# Side-chain substitutions in a minibinder against a DUF2267 protein

The surface covered by the binder was a largely helical patch, rich in methionine and leucine with a few polar residues, on a DUF2267 domain-containing protein from Hyphomicrobiales. The 77-residue minibinder met it with two helices and adjoining loops. All structures and effects on binding described here came from computation, and none was measured.

Target sequence: MDNVIARVATAANLSPEVARKTVALIADFIQREASEEAVKDLWEKAPELHAIVASGDRTGGEGMGFGLKGLMGIATGAMGGGGLMALGGELMGLGLSMDQIQTSGREVFAYAREVAGDQIIGEIAASIPGISQFI

Starting binder sequence: SFADFLLANSLKAIDTTDKDDPAFAAFIKMYLAVLETYSGYTPEERREKAETLLKHAKRKGASEELIKEIEDFLAAN

Predicted complex (target, then binder):
Amino acid sequence: MDNVIARVATAANLSPEVARKTVALIADFIQREASEEAVKDLWEKAPELHAIVASGDRTGGEGMGFGLKGLMGIATGAMGGGGLMALGGELMGLGLSMDQIQTSGREVFAYAREVAGDQIIGEIAASIPGISQFI
Amino acid sequence: SFADFLLANSLKAIDTTDKDDPAFAAFIKMYLAVLETYSGYTPEERREKAETLLKHAKRKGASEELIKEIEDFLAAN
């Protein structure tokens, strides 16, 4: 399996559409939270992930009821967990279970490690506090 | 685990967020969603964590609606 969206969909038992949005949210989170230099290096080695972030279609959460509105409120500001907690809320807003969220995070990072190598992934992980709980 | 991370950070957020802030209810609902969808907790762990949420929510003066939501979760588990 050489497509990150297909890998996540299979591993986390997600539809292709939900898996694409999941990968996009996780990759966008990396872009926002990791050091600029590590992200630049990652995009050079993982153009497929960069393309998914650049496409920008992460809007699936807005149509979900009251729970999504509350979780989006978490994403906008006053949180103890910073960006990682906001990512959790966004993924729950897509309808993922905690089991699916954990699996998706591990699979995206496994893919990134395979295509970009341990050094780049180590730099990304070192620049995001608390990421070890997700991956 | 990510579940542990989200629970701990949601409790911290509940303790430091004004009960009338819309985010307060969001943190409570996030906590419950983690308990509902994570397979890694035993029934006893799940119940204990829900009881912890109820204690923090009551101490903060959460609305009757939010307290009922937590109590309904406890009754089902």

Each variant was made from, and compared with, the best design so far, called the working design. Every binder residue discussed is numbered below 40, and every target residue above 60.

## Arginine in place of Phe2, lysine in place of Met30, phenylalanine in place of Tyr38

Phe2, in the binder's first helix, sat among target Leu84, Gly88, Met98, Ile101 and Phe134. Met30, in the second helix, touched Leu71 and Met85, and loop residue Tyr38 touched Met98. Computed binding went down sharply, and the variant could not be placed reliably on the target. Two charges facing nonpolar surface were a plausible cause, although no substitution was isolated.

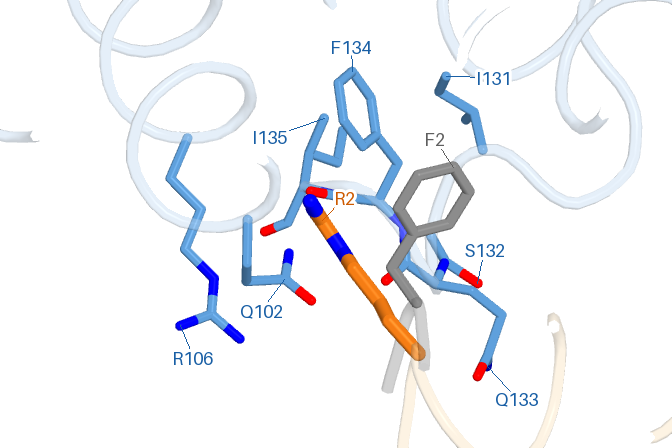
Arginine in place of Phe2, laid onto the earlier pose near target Gln102, Gln133 and Phe134, with the old side chain gray, the new one orange and target residues blue. Throughout, dashed lines are the polar contacts of just the one model drawn; only those that persist from model to model count as bonds in the text.

## Tyrosine in place of Ser39

Ser39, in the loop after the second helix, hydrogen-bonded to target Asp99 through both backbone and side chain. The substitution was expected to hurt badly. Tyrosine found no lasting contact, and hydrogen bonds at the binder's N-terminus were rearranged or lost. Its hydroxyl probably lay too far from the backbone to stand in for serine's.

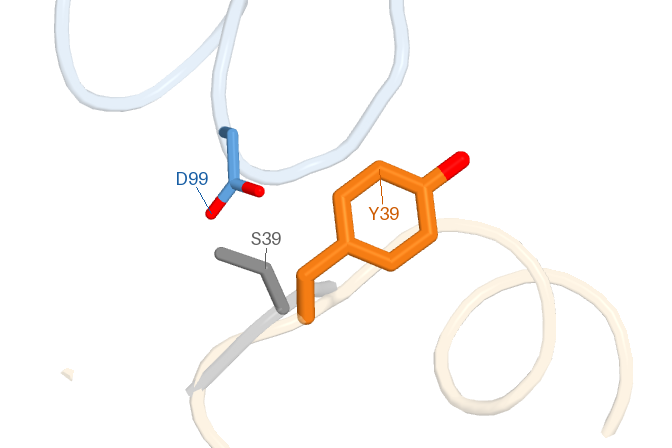
Tyrosine in place of Ser39, with target Asp99.

## Tryptophan in place of Phe2

Besides filling its hydrophobic pocket, Phe2 made backbone hydrogen bonds to target Gln102 and Gln133. With tryptophan, computed binding went down. The larger ring also reached Leu87 and Leu91, but the bond to Gln133 disappeared. The extra bulk may have shifted the backbone at a cost that added packing did not repay.

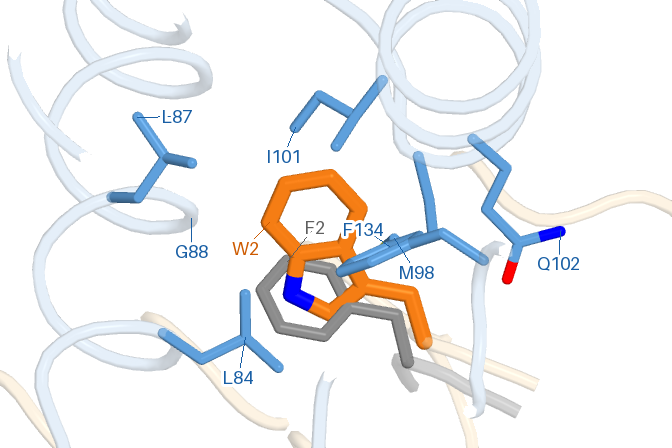
Tryptophan in place of Phe2, among target Leu84, Leu87, Met98 and Phe134.

## Arginine in place of Phe5, methionine in place of Leu6, threonine in place of Ser10

In the first helix, Phe5 rested on target Leu84, Met85 and Gln133, Leu6 touched Met85 and Met98, and Ser10 grazed Met85. Together the substitutions were expected to hurt. Met6 added Gly88 and Thr10 held no contact, while Arg5 left Leu84 and Met85 to lie against Gly130 and Gln133. Losing the aromatic cover was a likely, though unisolated, cause.

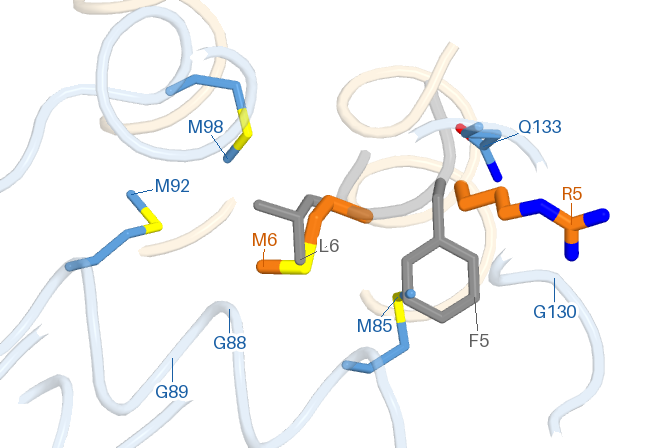
Methionine in place of Leu6 and arginine in place of Phe5, near target Met85, Gly88, Met98 and Gln133.

## Aspartate in place of Lys29

Lys29, in the second helix, lay against target Phe66. Computed binding stayed about level, and the starting design was kept. Aspartate made no stable contact, while binder Ala33 picked up Phe66. Tolerance of a reversed charge suggested that this position contributed little.

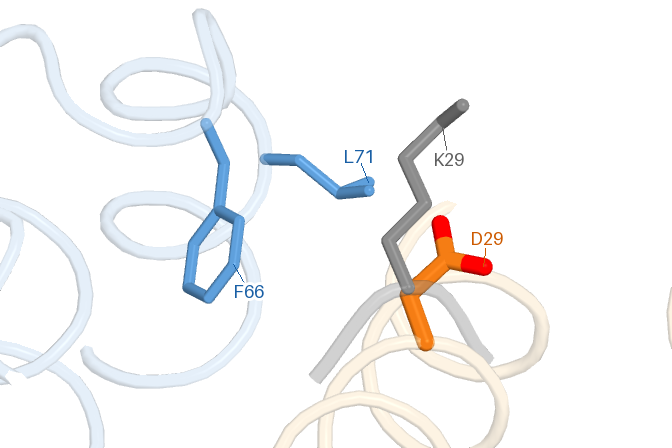
Aspartate in place of Lys29, with target Phe66 and Leu71.

## Tyrosine in place of Val34

Val34, in the second helix, nestled against target Met92 and Met98. Computed binding went down steeply. Tyrosine kept both partners, but binder Phe2 lost Gly88 and its hydrogen bond to Gln102, and Phe5 lost Met85. The ring apparently needed enough room to unseat the neighboring helix.

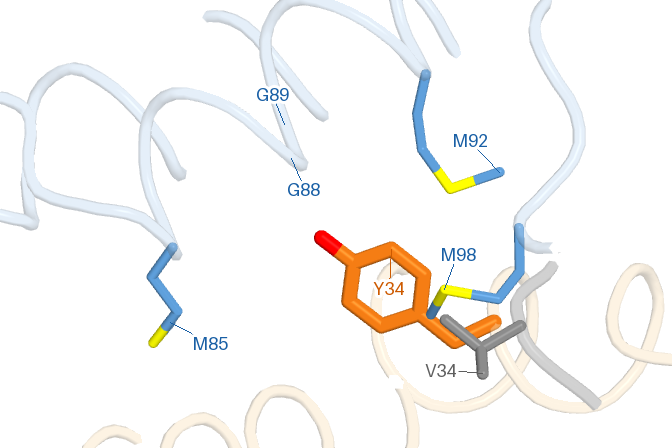
Tyrosine in place of Val34, near target Gly88, Met92 and Met98.

## Arginine in place of Thr37

Thr37, at the end of the second helix, touched target Ser97 and hydrogen-bonded to the Met98 backbone through both side chain and backbone. Arginine was expected to hurt. It reached Met64 and bonded to the backbones of Met92 and Leu96, but the side-chain bond to Met98 vanished, as did the backbone bonds from Ser39 to Asp99 and Phe2 to Gln102. A short hydroxyl group probably held this edge in better register.

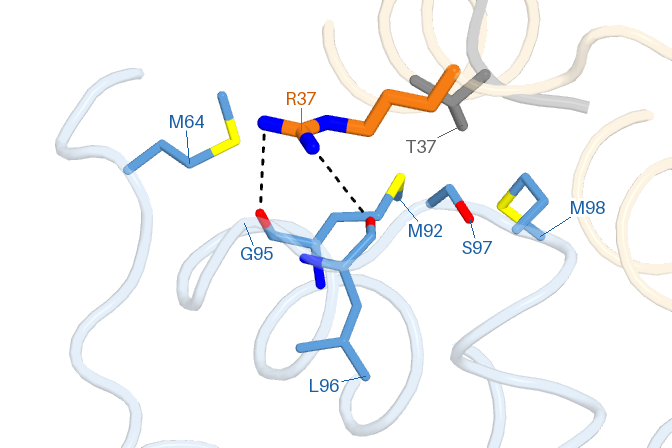
Arginine in place of Thr37, near target Met64, Met92, Leu96 and Met98.

## Methionine in place of Val34

Valine's compact, branched side chain met target Met92 and Met98. The longer, flexible methionine was expected to hurt considerably. It touched the same pair, yet Phe2 and Phe5 lost the same contacts as with tyrosine here. This pointed to size, more than aromatic character, as the problem.

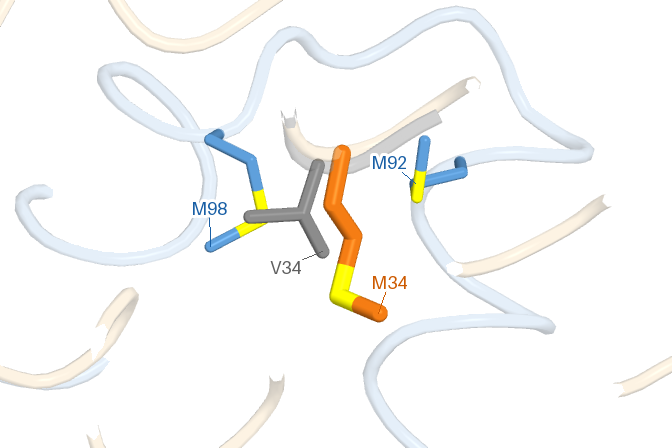
Methionine in place of Val34, with target Met92 and Met98.

## Histidine in place of Ala33

Ala33, in the second helix, only brushed target Met92. Computed binding went up, and this variant became the working design. Histidine leaned on Met92 and hydrogen-bonded to the Leu96 backbone, while Val34 gave up Met92. The imidazole ring seemed to fill spare room and supply a polar partner for the target's loop.

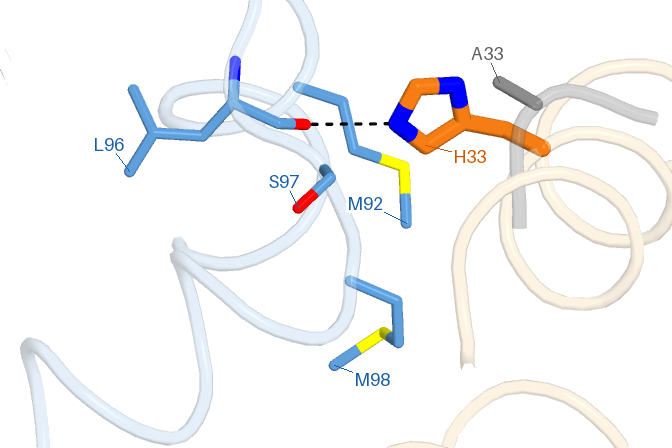
Histidine in place of Ala33, near target Met92, Leu96, Ser97 and Met98.

## Proline in place of Ser39

Ser39 still made two hydrogen bonds to target Asp99. Proline sent computed binding far down. It merely rested against Asp99, and binder Thr37 also lost a backbone bond to that residue. Lacking both a hydroxyl and an amide hydrogen, proline could donate neither of serine's bonds, which likely explained the drop.

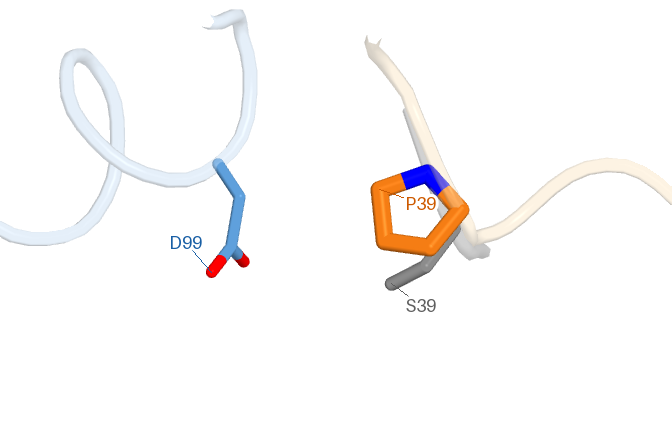
Proline in place of Ser39, with target Asp99.

## Tyrosine in place of Leu6, phenylalanine in place of His33, tyrosine in place of Val34

Leu6 touched target Met85 and Met98, His33 engaged Met92 and the Leu96 backbone, and Val34 touched Met98. The combination was expected to hurt greatly. Both tyrosines bonded to the target backbone, at Met85, Gly88 and Gly89, but Phe33 could not keep the bond to Leu96, and Phe2 lost its bond to Gln102. Crowding was plausible, given the earlier result with Tyr34 alone.

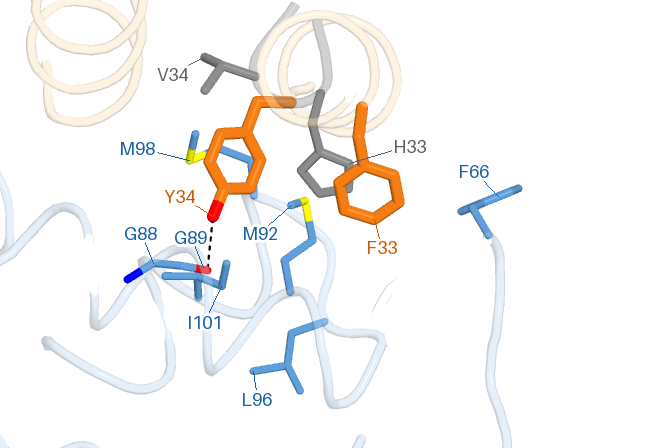
Phenylalanine in place of His33 and tyrosine in place of Val34, near target Gly88, Met92, Leu96 and Met98.

## Leucine in place of Phe5, phenylalanine in place of Leu6, isoleucine in place of Val34

Phe5 covered target Leu84, Met85 and Gln133, Leu6 met Met85 and Met98, and Val34 met Met98. Computed binding went down by a wide margin. Leu5 retained only Leu84, whereas Phe6 added Leu84 and Gly88 and Ile34 added Met92. Binder Phe2 lost Gly88 and its backbone bond to Gln133, so the redistributed bulk may have displaced it.

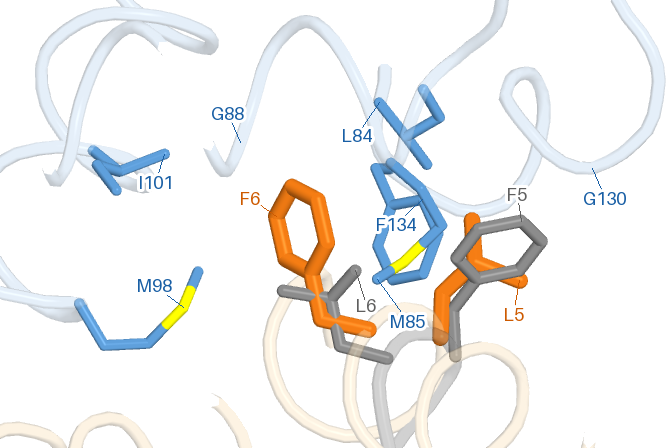
Phenylalanine in place of Leu6 and leucine in place of Phe5, near target Leu84, Met85, Gly88 and Met98.

## Methionine in place of Leu6, methionine in place of Ala13, serine in place of Asp21

Leu6 lay on target Met85 and Met98, while Ala13, further along the first helix, and loop residue Asp21 had no persistent contacts. These substitutions were expected to help, and all three entered the working design. Met6 extended to Gly88 and Met92, Met13 reached Met85, and binder Phe27 gained Ala78. Ser21 stayed clear of the target. Broader nonpolar packing was the likely benefit, but no single substitution could be credited, and Met6 had also appeared in a weaker variant.

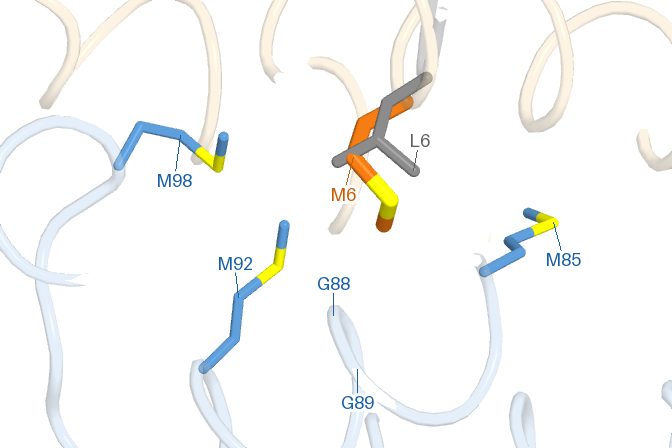
Methionine in place of Leu6, near target Met85, Gly88, Met92 and Met98.

## Tryptophan in place of Phe2, leucine in place of Pro22, tyrosine in place of Met30

Phe2 occupied its pocket, and in the second helix Pro22 touched target Ile74 while Met30 now touched Met72 and Met92. A large fall in computed binding followed. Leu22 kept Ile74, and Tyr30 added Gly89 and a hydrogen bond to the Met85 backbone. However, Trp2 lacked both of phenylalanine's backbone bonds, and Met13 lost Met85. Tryptophan, already unfavorable alone, probably contributed.

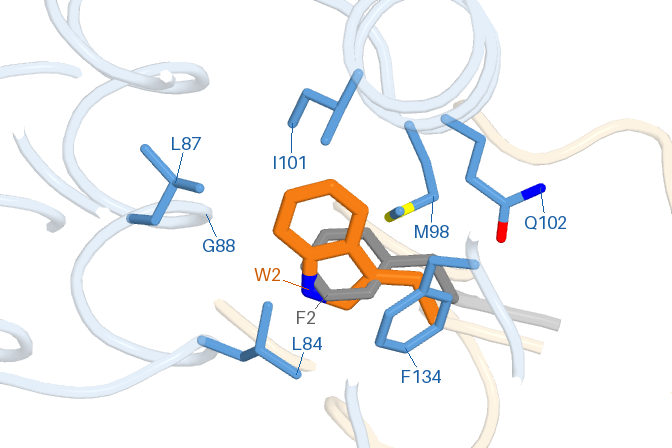
Tryptophan in place of Phe2, among target Leu84, Leu87, Ile101 and Phe134.

## Leucine in place of Phe2, serine in place of Phe5, arginine in place of Lys29

The two phenylalanines together covered the target around Leu84, Met85 and Phe134, and Lys29 now lay on Leu71. This variant was expected to hurt binding severely. Leu2 no longer reached Gly88 or Ile101, Ser5 only skimmed Met85 and Gln133, and Arg29 hardly met Leu71. Since position 29 had tolerated change before, removing the two rings was the likelier cause.

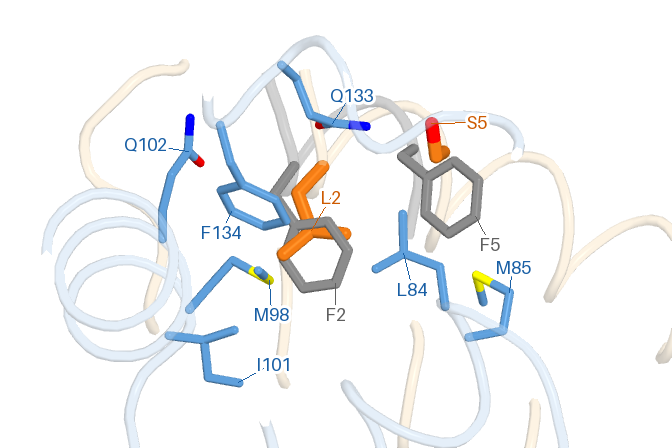
Leucine in place of Phe2 and serine in place of Phe5, near target Leu84, Met85, Ile101 and Phe134.

## Threonine in place of Ala3, glycine in place of Pro22, aspartate in place of Ser39

Ala3, in the first helix, grazed target Met98, Pro22 touched Ile74, and Ser39 bonded to Asp99. Computed binding went down heavily. The binder shifted on the target, with Phe2 leaving Leu84 and Gly88. Thr3 remained marginal, Gly22 lost Ile74, and Asp39 held no contact. Repulsion between the two aspartates may have contributed, though every replacement of Ser39 had removed its hydrogen bonds.

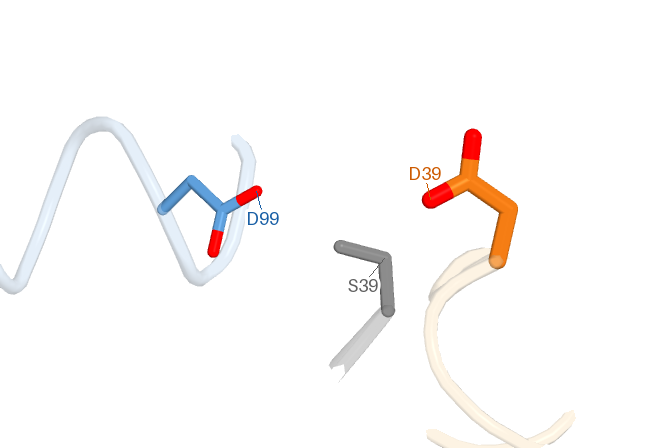
Aspartate in place of Ser39, with target Asp99.

## Glycine in place of Phe5, leucine in place of Met13, methionine in place of Phe27

Phe5 covered target Leu84, Met85 and Gln133, Met13 touched Met85, and Phe27, in the second helix, spanned Ala75, Ala78, Met79 and Met85. The set was expected to hurt substantially. Gly5 made only a backbone bond to Gln133, and Met27 touched just Leu71 and Met85. Leu13 added Ile74 and Met79, which apparently could not offset two lost rings and glycine's tendency to loosen helices.

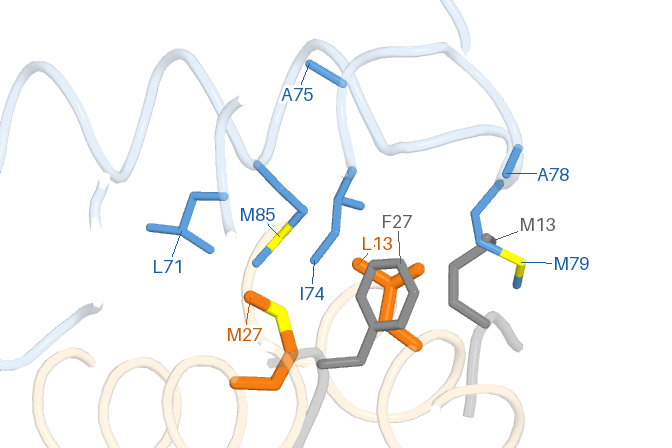
Methionine in place of Phe27 and leucine in place of Met13, near target Leu71, Ile74, Met79 and Met85.

## The final design

The best design carried methionine in place of both Leu6 and Ala13, serine in place of Asp21 and histidine in place of Ala33. Its computed binding was far above that of the start, and its interface was modelled with confidence.

Final binder sequence: SFADFMLANSLKMIDTTDKDSPAFAAFIKMYLHVLETYSGYTPEERREKAETLLKHAKRKGASEELIKEIEDFLAAN

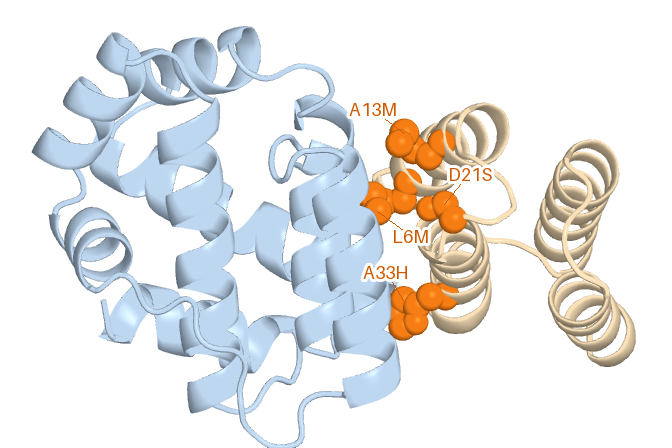
The final complex, with the target pale blue, the binder pale orange and side chains that differ from the start as orange spheres.

## What the target wanted from a binder

The predictions favored phenylalanine at binder position 2, in the pocket lined by target Leu84, Gly88, Met98, Ile101 and Phe134, with its backbone bonded to Gln102 and Gln133. They also favored Phe5 and Phe27 beside target Met85, and flexible methionines at 6, 13 and 30 along the methionine-rich surface, although these positions were changed only in combinations.

Near the target's loop at Leu96 and Ser97, the preferred side chains were histidine at 33, bonding to the Leu96 backbone, a compact valine at 34, and small hydroxyl residues at 37 and 39, bonding to the Met98 backbone and Asp99. Position 29 appeared permissive.

The predictions argued against enlarging positions 2 or 34, replacing Ser39, lengthening Thr37 to arginine, and putting charged or very small residues over the hydrophobic patch. New contacts often failed to raise computed binding when they came at the expense of the hydrogen bonds around Phe2 and Ser39.